# Substitutions in a nanobody against a putative pterin-4-alpha-carbinolamine dehydratase

The target is a putative pterin-4-alpha-carbinolamine dehydratase from Cystobacterineae: MAYDRTLLTPQELQSFLAAHPQWRHEGEMLRRTYEAPSFLAGIEFVRRLAQVAEAHDHHPDIDIRWRKVSLALSTHDAGGITFRDPKLAAEADRLFAEVGSSEGPKGA

The binder is a nanobody, and this starting sequence is the first template: QVKLEESGGGLVQAGGSLRLSCAASERRLIYFNKAWFRQAPGAEREFVAVISADDGSTYYADSVKGRFTISRDNAKVTVYLQMNNLKREDTAVYFCAVTLLLDGYRRPEYYAYWGQGTQVTVSS

Predicted structure:
């Protein structure tokens, strides 16, 4: 669809970032690092995220270092950030909250 | 340039009905969730209703549940608010607004674009 390739405007991107302060816009990507309560919780987070990514045919860059999971999102064939990227970011946040809810990240 | 244009406001007696419309200027806005907010004189802008772009799910403020219905027409890139059994407390300027995500749908600061508003006045 033509809309799948349309980049977000600066206003749309800024609205997302203001509402989601743990996400950053760096290098034409949306980035966030999660710290899971255990290595296995981080792996379970990634497993659930992978299922969502496959279902929507939109995949993040994923880096795992122990309990730290770093995501980088963009729409590569559009050359930047589209509406698909914030949507996947929100799903990732929701899935992470599920795997870390009992011992989740302490404070901010 | 994104533009949201509300219409359908006016003066109506208590117990009456109105239907608001909001047309978006660009087709890509079918991917945005669409909401109605309202602002009474001397009050803060408050959430009324939202419809999900993804699956058409709807969410309402408690004060309007059962009386108001939000709906959409993606072909026209338009969102509607059917307001039934109107009360004096529904008197306000009604704004349409759009946002990419629903995780803060009650919060005005989460909305990227806003219309200019349409006045609804409910008389006794």
């Amino acid at each position: 669809m033509a809309y799948d390739r349309t980049l977000l405007t600066p206003q749309e991107l800024q609205s997302f970032l203001a509402a989601h302060p743990q996400w950053r816009h760096e290098g034409e990507m949306l980035r966030r690092t999660y710290e899971a309560p255990s290595f296995l919780a981080g792996i379970e987070f990634v497993r659930r995220l992978a299922q969502v990514a496959e279902a929507h045919d939109h995949h993040p860059d994923i880096d795992i270092r122990w309990r730290k999971v770093s995501l980088a999102l963009s729409t590569h064939d559009a050359g930047g950030i589209t509406f698909r990227d914030p949507k996947l970011a929100a799903e990732a946040d929701r899935l992470f909250a599920e795997v870390g809810s009992s011992e989740g990240p302490k404070g901010a | 340039q994104v533009k949201l244009e509300e219409s359908g406001g006016g003066l109506v007696q208590a117990g009456g009905s109105l239907r608001l419309s909001c047309a978006a200027s660009e087709r890509r806005l079918i991917y945005f969730n669409k909401a109605w907010f309202r602002q009474a004189p001397g009050a803060e802008r408050e959430f009324v209703a939202v419809i999900s772009a993804d699956d058409g799910s709807t969410y309402y403020a408690d004060s309007v549940k059962g009386r108001f219905t939000i709906s959409r027409d993606n072909a026209k890139v338009t969102v509607y608010l059917q307001m039934n059994n109107l009360k004096r407390e529904d008197t306000a300027v009604y704004f349409c607004a759009v946002t990419l995500l629903l995780d803060g749908y009650r919060r005005p600061e989460y909305y990227a674009y806003w219309g200019q508003g349409t006045q609804v006045t409910v008389s006794s």

Structures and binding outcomes alike are computed by a structure prediction model, not measured. Residues are numbered sequentially along each chain as shown.

## Trial 1: aspartate 54 to proline, leucine 100 to lysine

If aspartate 54 to proline and leucine 100 to lysine were adopted together, would they be worth keeping for binding?

No, predicted binding declines sharply, and the template stays as it is. In the template, the binder's Asp54, in CDR2, forms a salt bridge with the target's Lys87, while Leu100, in CDR3, packs against the target's Leu8 and Phe83. With both substitutions, the model finds no dependable placement for the binder. A likely reason is charge: proline cannot pair with Lys87, and Lys100 brings a positive charge to a greasy patch. The trial cannot divide the blame.

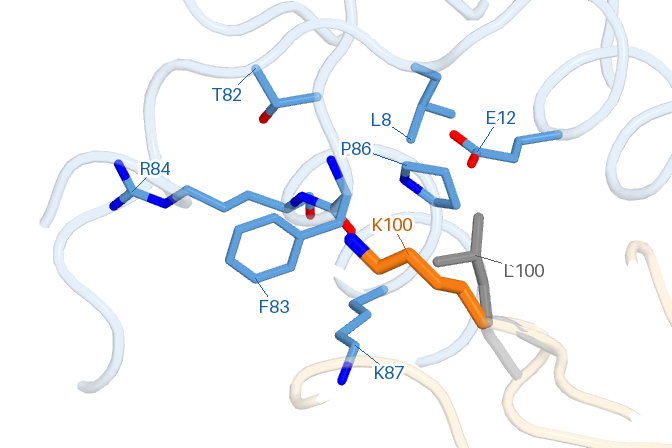
Leucine 100 to lysine, laid onto the earlier design's pose, with the old side chain gray, the new one orange and target residues including Leu8, Phe83 and Lys87 blue. Throughout, dashed lines are the polar contacts of just the one model drawn; some don't hold up in repeat predictions, and the text doesn't count them.

## Trial 2: tyrosine 110 to phenylalanine, tyrosine 113 to phenylalanine

What verdict would you give tyrosine 110 to phenylalanine with tyrosine 113 to phenylalanine, both in CDR3?

Neutral; predicted binding is about flat, so the template is unchanged. Tyr113 hydrogen-bonds to the target's Thr9 and Glu12 and packs on Gln11 and Glu12. Phe113 loses those hydrogen bonds but still packs on all three residues. At 110, a backbone hydrogen bond to Ser15 disappears, while packing extends from Ala19 to Ala18. Keeping both aromatic rings probably preserves enough contact to offset the losses.

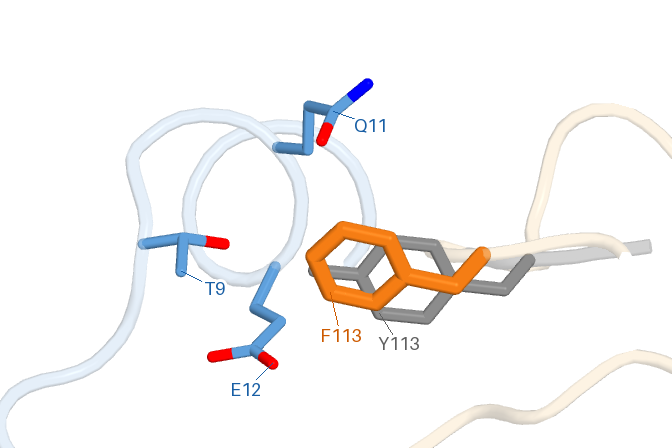
Tyrosine 113 to phenylalanine, beside the target's Thr9, Gln11 and Glu12.

## Trial 3: phenylalanine 32 to valine, tyrosine 110 to asparagine, tyrosine 113 to leucine

Does the variant with phenylalanine 32 to valine, tyrosine 110 to asparagine and tyrosine 113 to leucine outperform the template at binding?

No, it is predicted to underperform by a wide margin, and the template stands. Phe32, in CDR1, packs on the target's Glu12, which Tyr113 also contacts from CDR3. Tyr110 holds Ser15 through its backbone and packs on Ala19. The variant yields no reliable pose. Three aromatic rings vanish at once, which probably costs contact area, but the trial cannot say which loss matters most.

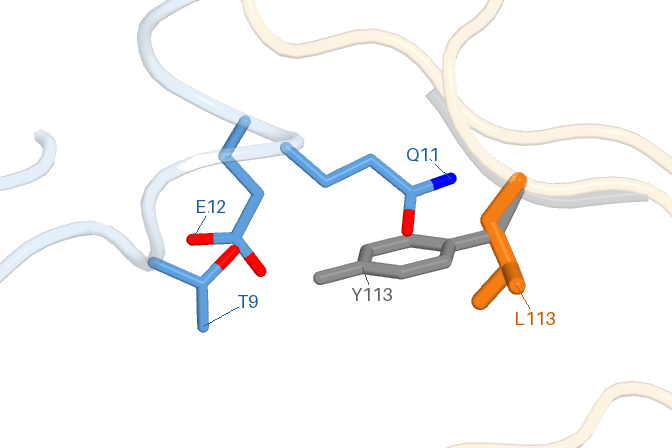
Tyrosine 113 to leucine, laid onto the earlier design's pose, near the target's Thr9, Gln11 and Glu12.

## Trial 4: aspartate 54 to glutamate, leucine 101 to phenylalanine

Would you be able to tell whether aspartate 54 to glutamate and leucine 101 to phenylalanine damage the interface?

They probably do not; predicted binding holds about level, and the template is kept. Glu54 maintains the salt bridge with the target's Lys87. In CDR3, Leu101 packs on Phe16, His20, Pro86, Lys87 and Ala90; Phe101 keeps the first three and loses the last two. The likely explanation is that each substitution preserves the character of the original: acidic at 54, hydrophobic at 101.

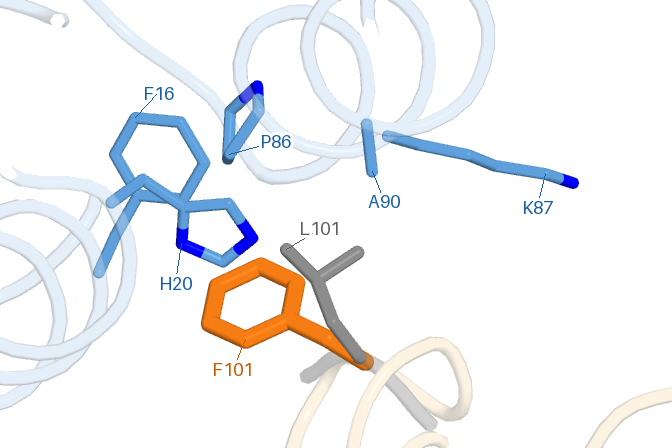
Leucine 101 to phenylalanine, among the target's Phe16, His20, Pro86, Lys87 and Ala90.

## Trial 5: arginine 28 to serine, aspartate 103 to phenylalanine

If arginine 28 to serine and aspartate 103 to phenylalanine went into the binder, would the complex be more or less stable?

Much less stable, according to the prediction, so neither is carried forward. Arg28, in CDR1, packs on the target's Tyr3 and forms a salt bridge with Glu12. Asp103, in CDR3, hydrogen-bonds to His20 and packs on it. No trustworthy pose remains for the variant. Serine has no charge to offer Glu12, and phenylalanine's side chain cannot hydrogen-bond to His20; either loss could contribute.

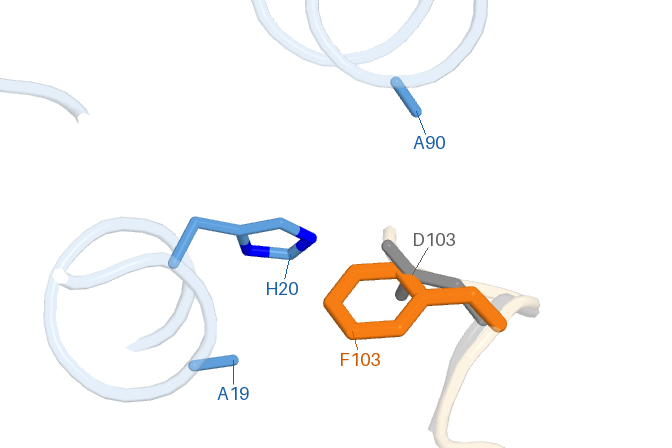
Aspartate 103 to phenylalanine, laid onto the earlier design's pose, near the target's Ala19, His20 and Ala90.

## Trial 6: tyrosine 31 to arginine, phenylalanine 32 to tyrosine, aspartate 54 to lysine

If tyrosine 31 to arginine, phenylalanine 32 to tyrosine and aspartate 54 to lysine were adopted, would they be worth keeping?

No, predicted binding falls far below the template, which remains in place. Tyr31 packs on the target's Tyr3 and Phe83, and its backbone hydrogen-bonds to Lys87. Phe32 packs on Glu12, and Asp54 pairs with Lys87. The variant has no settled pose. The clearest suspect is Lys54, which replaces an attraction to Lys87 with repulsion, although the three changes are not tested separately.

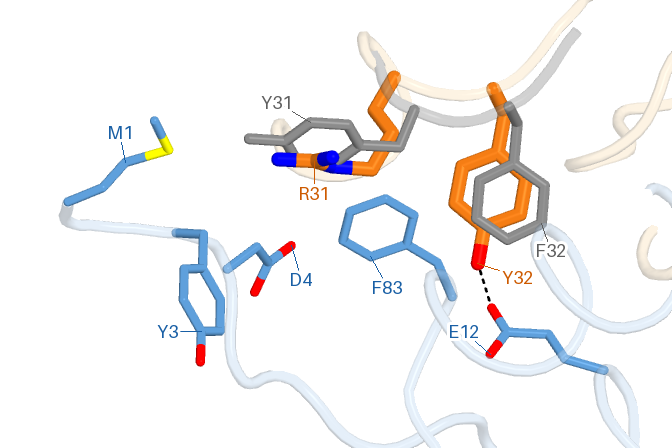
Tyrosine 31 to arginine and phenylalanine 32 to tyrosine, with target residues including Tyr3, Glu12 and Phe83.

## Trial 7: arginine 28 to serine, tyrosine 113 to arginine

What verdict would you give arginine 28 to serine combined with tyrosine 113 to arginine?

Unfavourable; predicted binding drops heavily, and the template does not change. Arg28 supplies the salt bridge to the target's Glu12, while Tyr113 hydrogen-bonds to Thr9 and Glu12 and packs on Gln11 and Glu12. The model cannot place this variant with confidence. Arg113 brings a positive charge near Glu12, but that evidently does not make up for the rest, perhaps because the aromatic ring is gone.

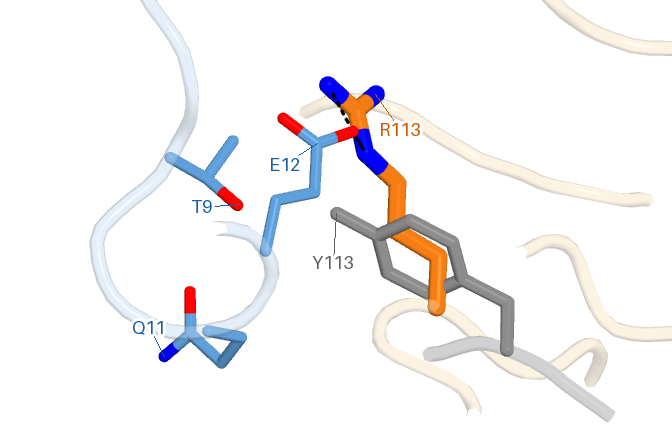
Tyrosine 113 to arginine, near the target's Thr9, Gln11 and Glu12.

## Trial 8: tyrosine 31 to lysine, leucine 101 to arginine

Does the variant with tyrosine 31 to lysine and leucine 101 to arginine outperform the template?

No, it is predicted to do far worse, so the template survives. Tyr31 packs on the target's Tyr3 and Phe83, and Leu101 sits against Phe16, His20, Pro86, Lys87 and Ala90. With both replaced, no convincing pose emerges. Arg101 would put a positive charge in largely hydrophobic surroundings beside the positively charged Lys87, a plausible cause, though Lys31 may share it.

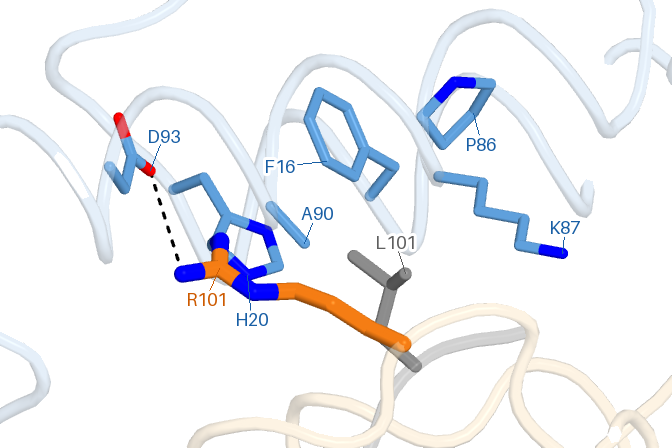
Leucine 101 to arginine, with target residues including Phe16, Pro86, Lys87 and Ala90.

## Trial 9: aspartate 103 to threonine, tyrosine 111 to leucine

Would you be able to tell whether aspartate 103 to threonine and tyrosine 111 to leucine, both in CDR3, damage the interface?

Probably not; binding is predicted to stay about the same, and the template is retained. Thr103 keeps both the hydrogen bond to the target's His20 and the packing on it. Residue 111 only grazes Ser15, whether tyrosine or leucine. Threonine is polar enough to replace aspartate in this contact, which likely explains the level result.

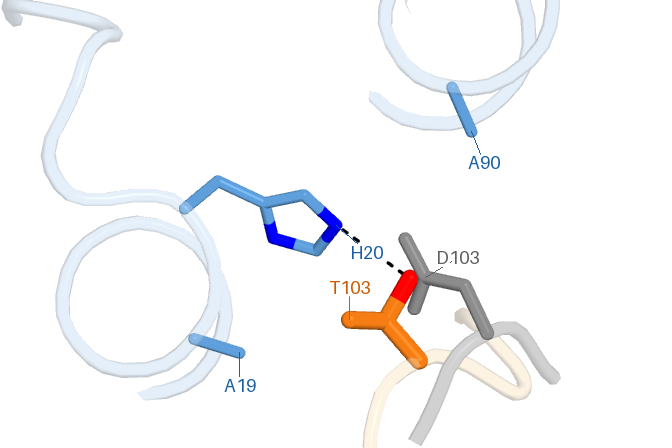
Aspartate 103 to threonine, near the target's Ala19, His20 and Ala90.

## Trial 10: tyrosine 31 to histidine, leucine 101 to glycine

If tyrosine 31 to histidine and leucine 101 to glycine went into the binder, would the complex be more or less stable?

More stable, the model predicts, and both substitutions enter the template. The contacts do not explain why. His31 keeps packing on the target's Phe83 but loses Tyr3 and the backbone hydrogen bond to Lys87. Gly101 has only slight contact with Phe16 and His20. The pose shifts, bringing Asp54 near Glu91 and Asp103 near Asp93, both pairs of like charge, and Asp103 loses its hydrogen bond to His20. Arg28 gains packing on Thr6.

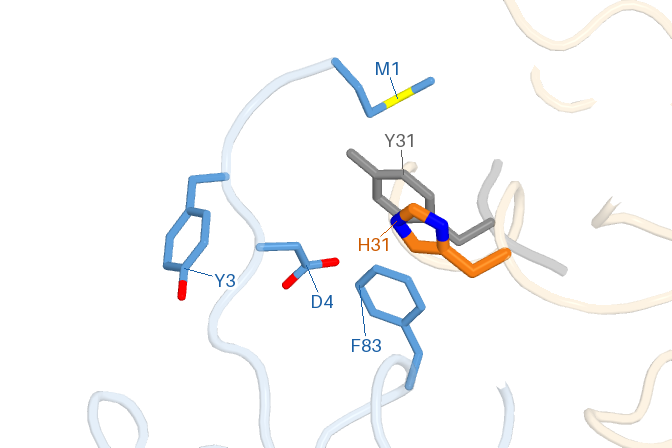
Tyrosine 31 to histidine, with target residues including Tyr3, Asp4 and Phe83.

## Trial 11: arginine 106 to tryptophan, alanine 112 to asparagine

If arginine 106 to tryptophan and alanine 112 to asparagine were adopted, would they be worth keeping?

No, predicted binding declines steeply, so the template keeps Arg106 and Ala112. Arg106, in CDR3, packs on the target's Gly107 and shares a backbone-to-backbone hydrogen bond with it; Trp106 has no lasting target contact. Asn112 exchanges a backbone hydrogen bond to Gln11 for a hydrogen bond to Ser15. The pose shifts, and Tyr113 loses its hydrogen bond to Thr9. These lost polar contacts probably outweigh a new hydrogen bond between His31 and Asp4.

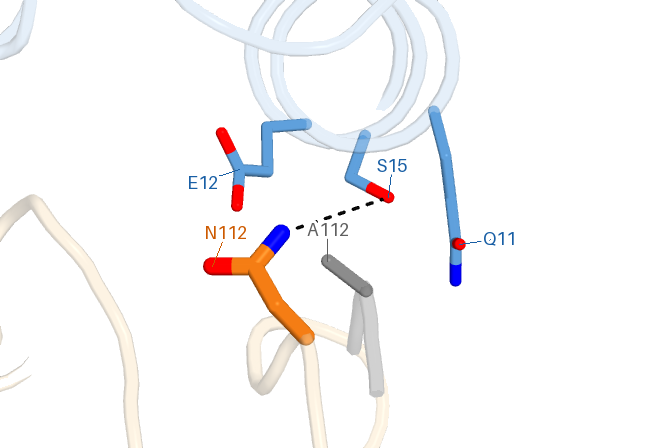
Alanine 112 to asparagine, near the target's Gln11, Glu12 and Ser15.

## Trial 12: glycine 101 to leucine, tyrosine 110 to serine, alanine 112 to valine

What verdict would you give glycine 101 to leucine, tyrosine 110 to serine and alanine 112 to valine?

Favourable; predicted binding goes up, and all three join the template, restoring the original leucine at 101. Leu101 packs on the target's Phe16, Lys87 and Ala90. Ser110 gives up Tyr110's packing on Ala18 and Ala19, while Val112 keeps the backbone hydrogen bond to Gln11. Elsewhere, His31 bonds to Asp4, and Leu100 gains a backbone hydrogen bond to Lys87. Both like-charge pairs from trial 10 are relieved, which may help, but no single substitution can claim the gain.

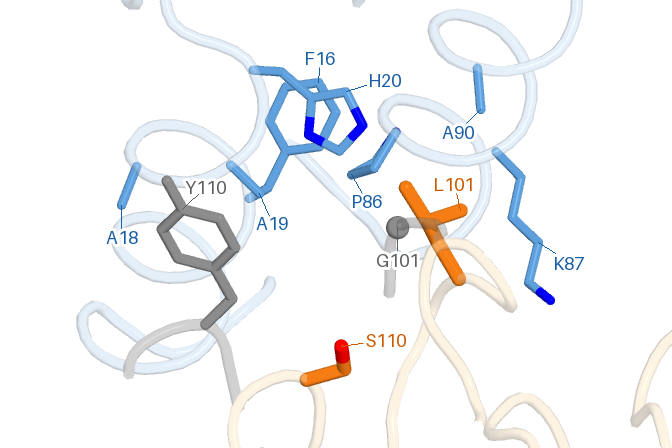
Glycine 101 to leucine and tyrosine 110 to serine, with target residues including Phe16, Ala18, Ala19, Lys87 and Ala90.

## Trial 13: leucine 100 to phenylalanine, leucine 101 to proline

Does the variant with leucine 100 to phenylalanine and leucine 101 to proline outperform the template?

No, it is predicted to fall far short, and both leucines stay. Phe100 still packs on the target's Phe83, Pro86 and Lys87, but loses Leu8 and the backbone hydrogen bond to Lys87. Pro101 touches Phe16, His20 and Ala90. His31 also loses its backbone hydrogen bond to Lys87. Proline's restricted backbone may disturb the loop, though Phe100 could contribute too.

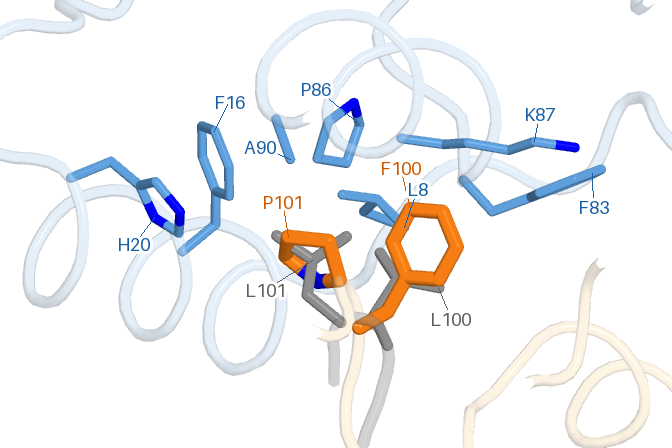
Leucine 101 to proline and leucine 100 to phenylalanine, with target residues including Leu8, Phe16, Phe83 and Lys87.

## Trial 14: arginine 27 to isoleucine, leucine 101 to valine

Would you be able to tell whether arginine 27 to isoleucine and leucine 101 to valine damage the interface?

Yes, binding is predicted to suffer badly, so the template is untouched. Arg27, in CDR1, merely brushes the target's Met1, whereas Ile27 packs on Glu12. Val101 packs on Phe16, His20, Pro86 and Ala90 but misses Lys87. The pose shifts: Arg28 gains hydrogen bonds to Leu7 and Glu12, yet His31 and Leu100 both lose backbone hydrogen bonds to Lys87. Those two losses are a reasonable, unproven explanation.

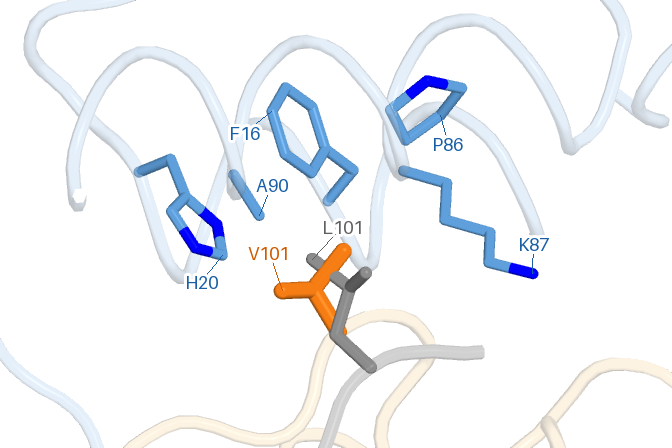
Leucine 101 to valine, among the target's Phe16, His20, Pro86, Lys87 and Ala90.

## Trial 15: histidine 31 to phenylalanine, leucine 100 to tyrosine

If histidine 31 to phenylalanine and leucine 100 to tyrosine went into the binder, would the complex be more or less stable?

Much less stable, by the model's reckoning, and the template holds. His31 hydrogen-bonds to the target's Asp4 and packs on Asp4 and Phe83; Phe31 packs only on Tyr3. Tyr100 gains a side-chain hydrogen bond to the backbone of Glu12 but loses its contacts with Lys87. The pose shifts. Phenylalanine's nonpolar side chain cannot replace the bond to Asp4, which may account for part of the decline.

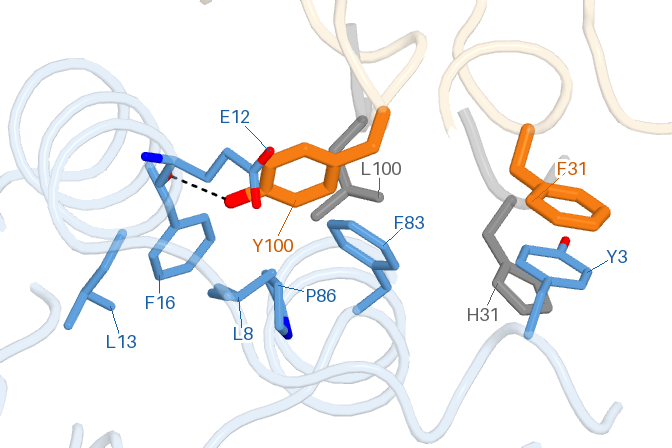
Leucine 100 to tyrosine and histidine 31 to phenylalanine, with target residues including Tyr3, Leu8, Glu12 and Phe83.

## Trial 16: aspartate 54 to isoleucine, leucine 100 to valine, tyrosine 113 to phenylalanine

If aspartate 54 to isoleucine, leucine 100 to valine and tyrosine 113 to phenylalanine were adopted, would they be worth keeping?

No, predicted binding drops far below the template, which is kept. Asp54 pairs with the target's Lys87; Leu100 packs on Leu8, Phe83, Pro86 and Lys87; Tyr113 hydrogen-bonds to Thr9 and Glu12. The variant has no dependable pose. Isoleucine's lack of charge is a likely contributor. Phe113 was tolerated in trial 2, but in a different template and with different company.

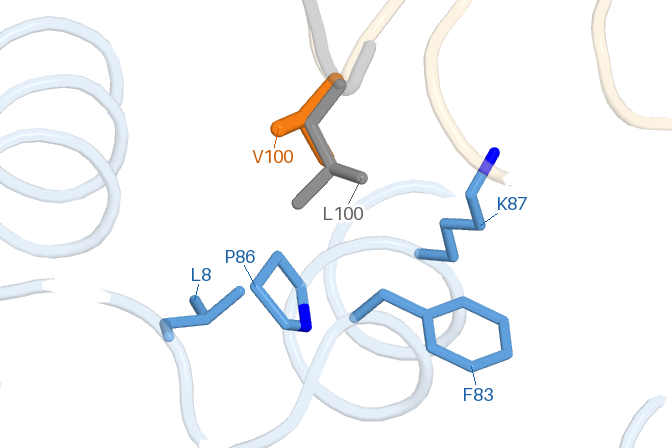
Leucine 100 to valine, laid onto the earlier design's pose, near the target's Leu8, Phe83, Pro86 and Lys87.

## Trial 17: threonine 99 to alanine, aspartate 103 to glutamate

What verdict would you give threonine 99 to alanine and aspartate 103 to glutamate, both in CDR3?

Favourable; predicted binding goes up, and both enter the template. Residue 99 has no steady target contact before or after. Glu103 keeps the hydrogen bond to the target's His20 and adds packing on it, while Tyr113 gains packing on Gln11. Glutamate's longer side chain may help it cover His20, though the pair was not tested separately.

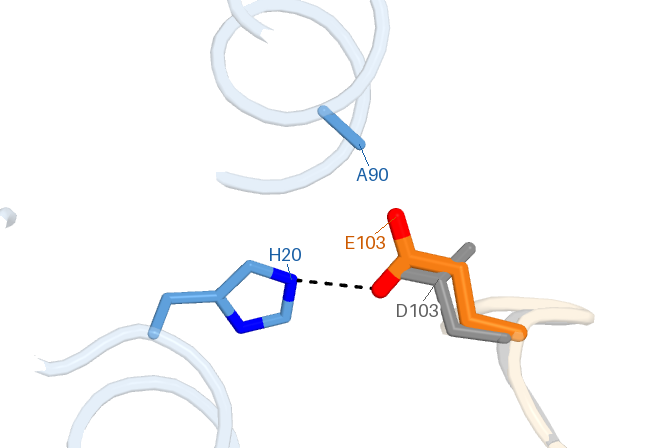
Aspartate 103 to glutamate, near the target's His20 and Ala90.

## The best design

The template after trial 17 is the overall best, predicted to bind far better than the start. It differs by His31, Ala99, Glu103, Ser110 and Val112: QVKLEESGGGLVQAGGSLRLSCAASERRLIHFNKAWFRQAPGAEREFVAVISADDGSTYYADSVKGRFTISRDNAKVTVYLQMNNLKREDTAVYFCAVALLLEGYRRPESYVYWGQGTQVTVSS

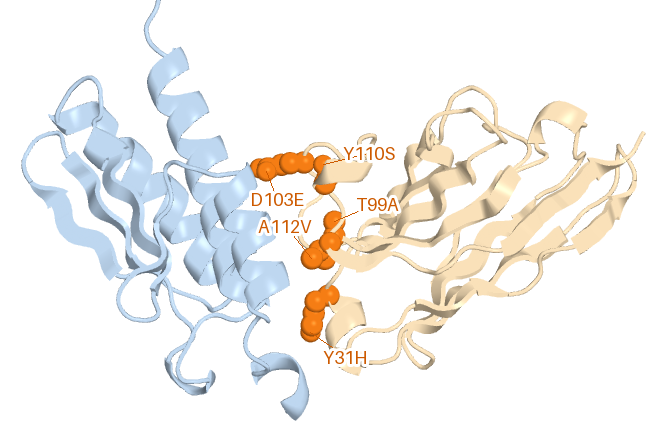
The whole final complex, with the target pale blue, the binder pale orange and the side chains that differ from the start shown as orange spheres.

## What this target wants from a binder

The predictions favor an acid at binder position 54, facing the target's Lys87. Aspartate and glutamate both serve, while proline, lysine and isoleucine appear only in variants that fall sharply. Arginine at 28 suits Glu12; serine there fails twice, each time with a partner.

Leucine is the safest choice at 100, since lysine, phenylalanine, tyrosine and valine all occur in much weaker combinations. At 101, leucine packs well and phenylalanine is tolerated. Glycine appears in one improvement, but arginine, proline and valine accompany large declines.

At 103, the predictions favor a side chain that can hydrogen-bond to His20: aspartate, threonine or glutamate, but not phenylalanine. Position 113 favors tyrosine, with phenylalanine holding level once and failing once in company. Histidine fits at 31, near Asp4 and Phe83, whereas arginine, lysine and phenylalanine there coincide with losses. Small, nonpolar alanine or valine suits 112 better than asparagine, and serine is acceptable at 110.

Above all, avoid placing positive charge near Lys87 or giving up several contacts at once. Because every trial combined substitutions, these remain leanings about single positions, not proofs.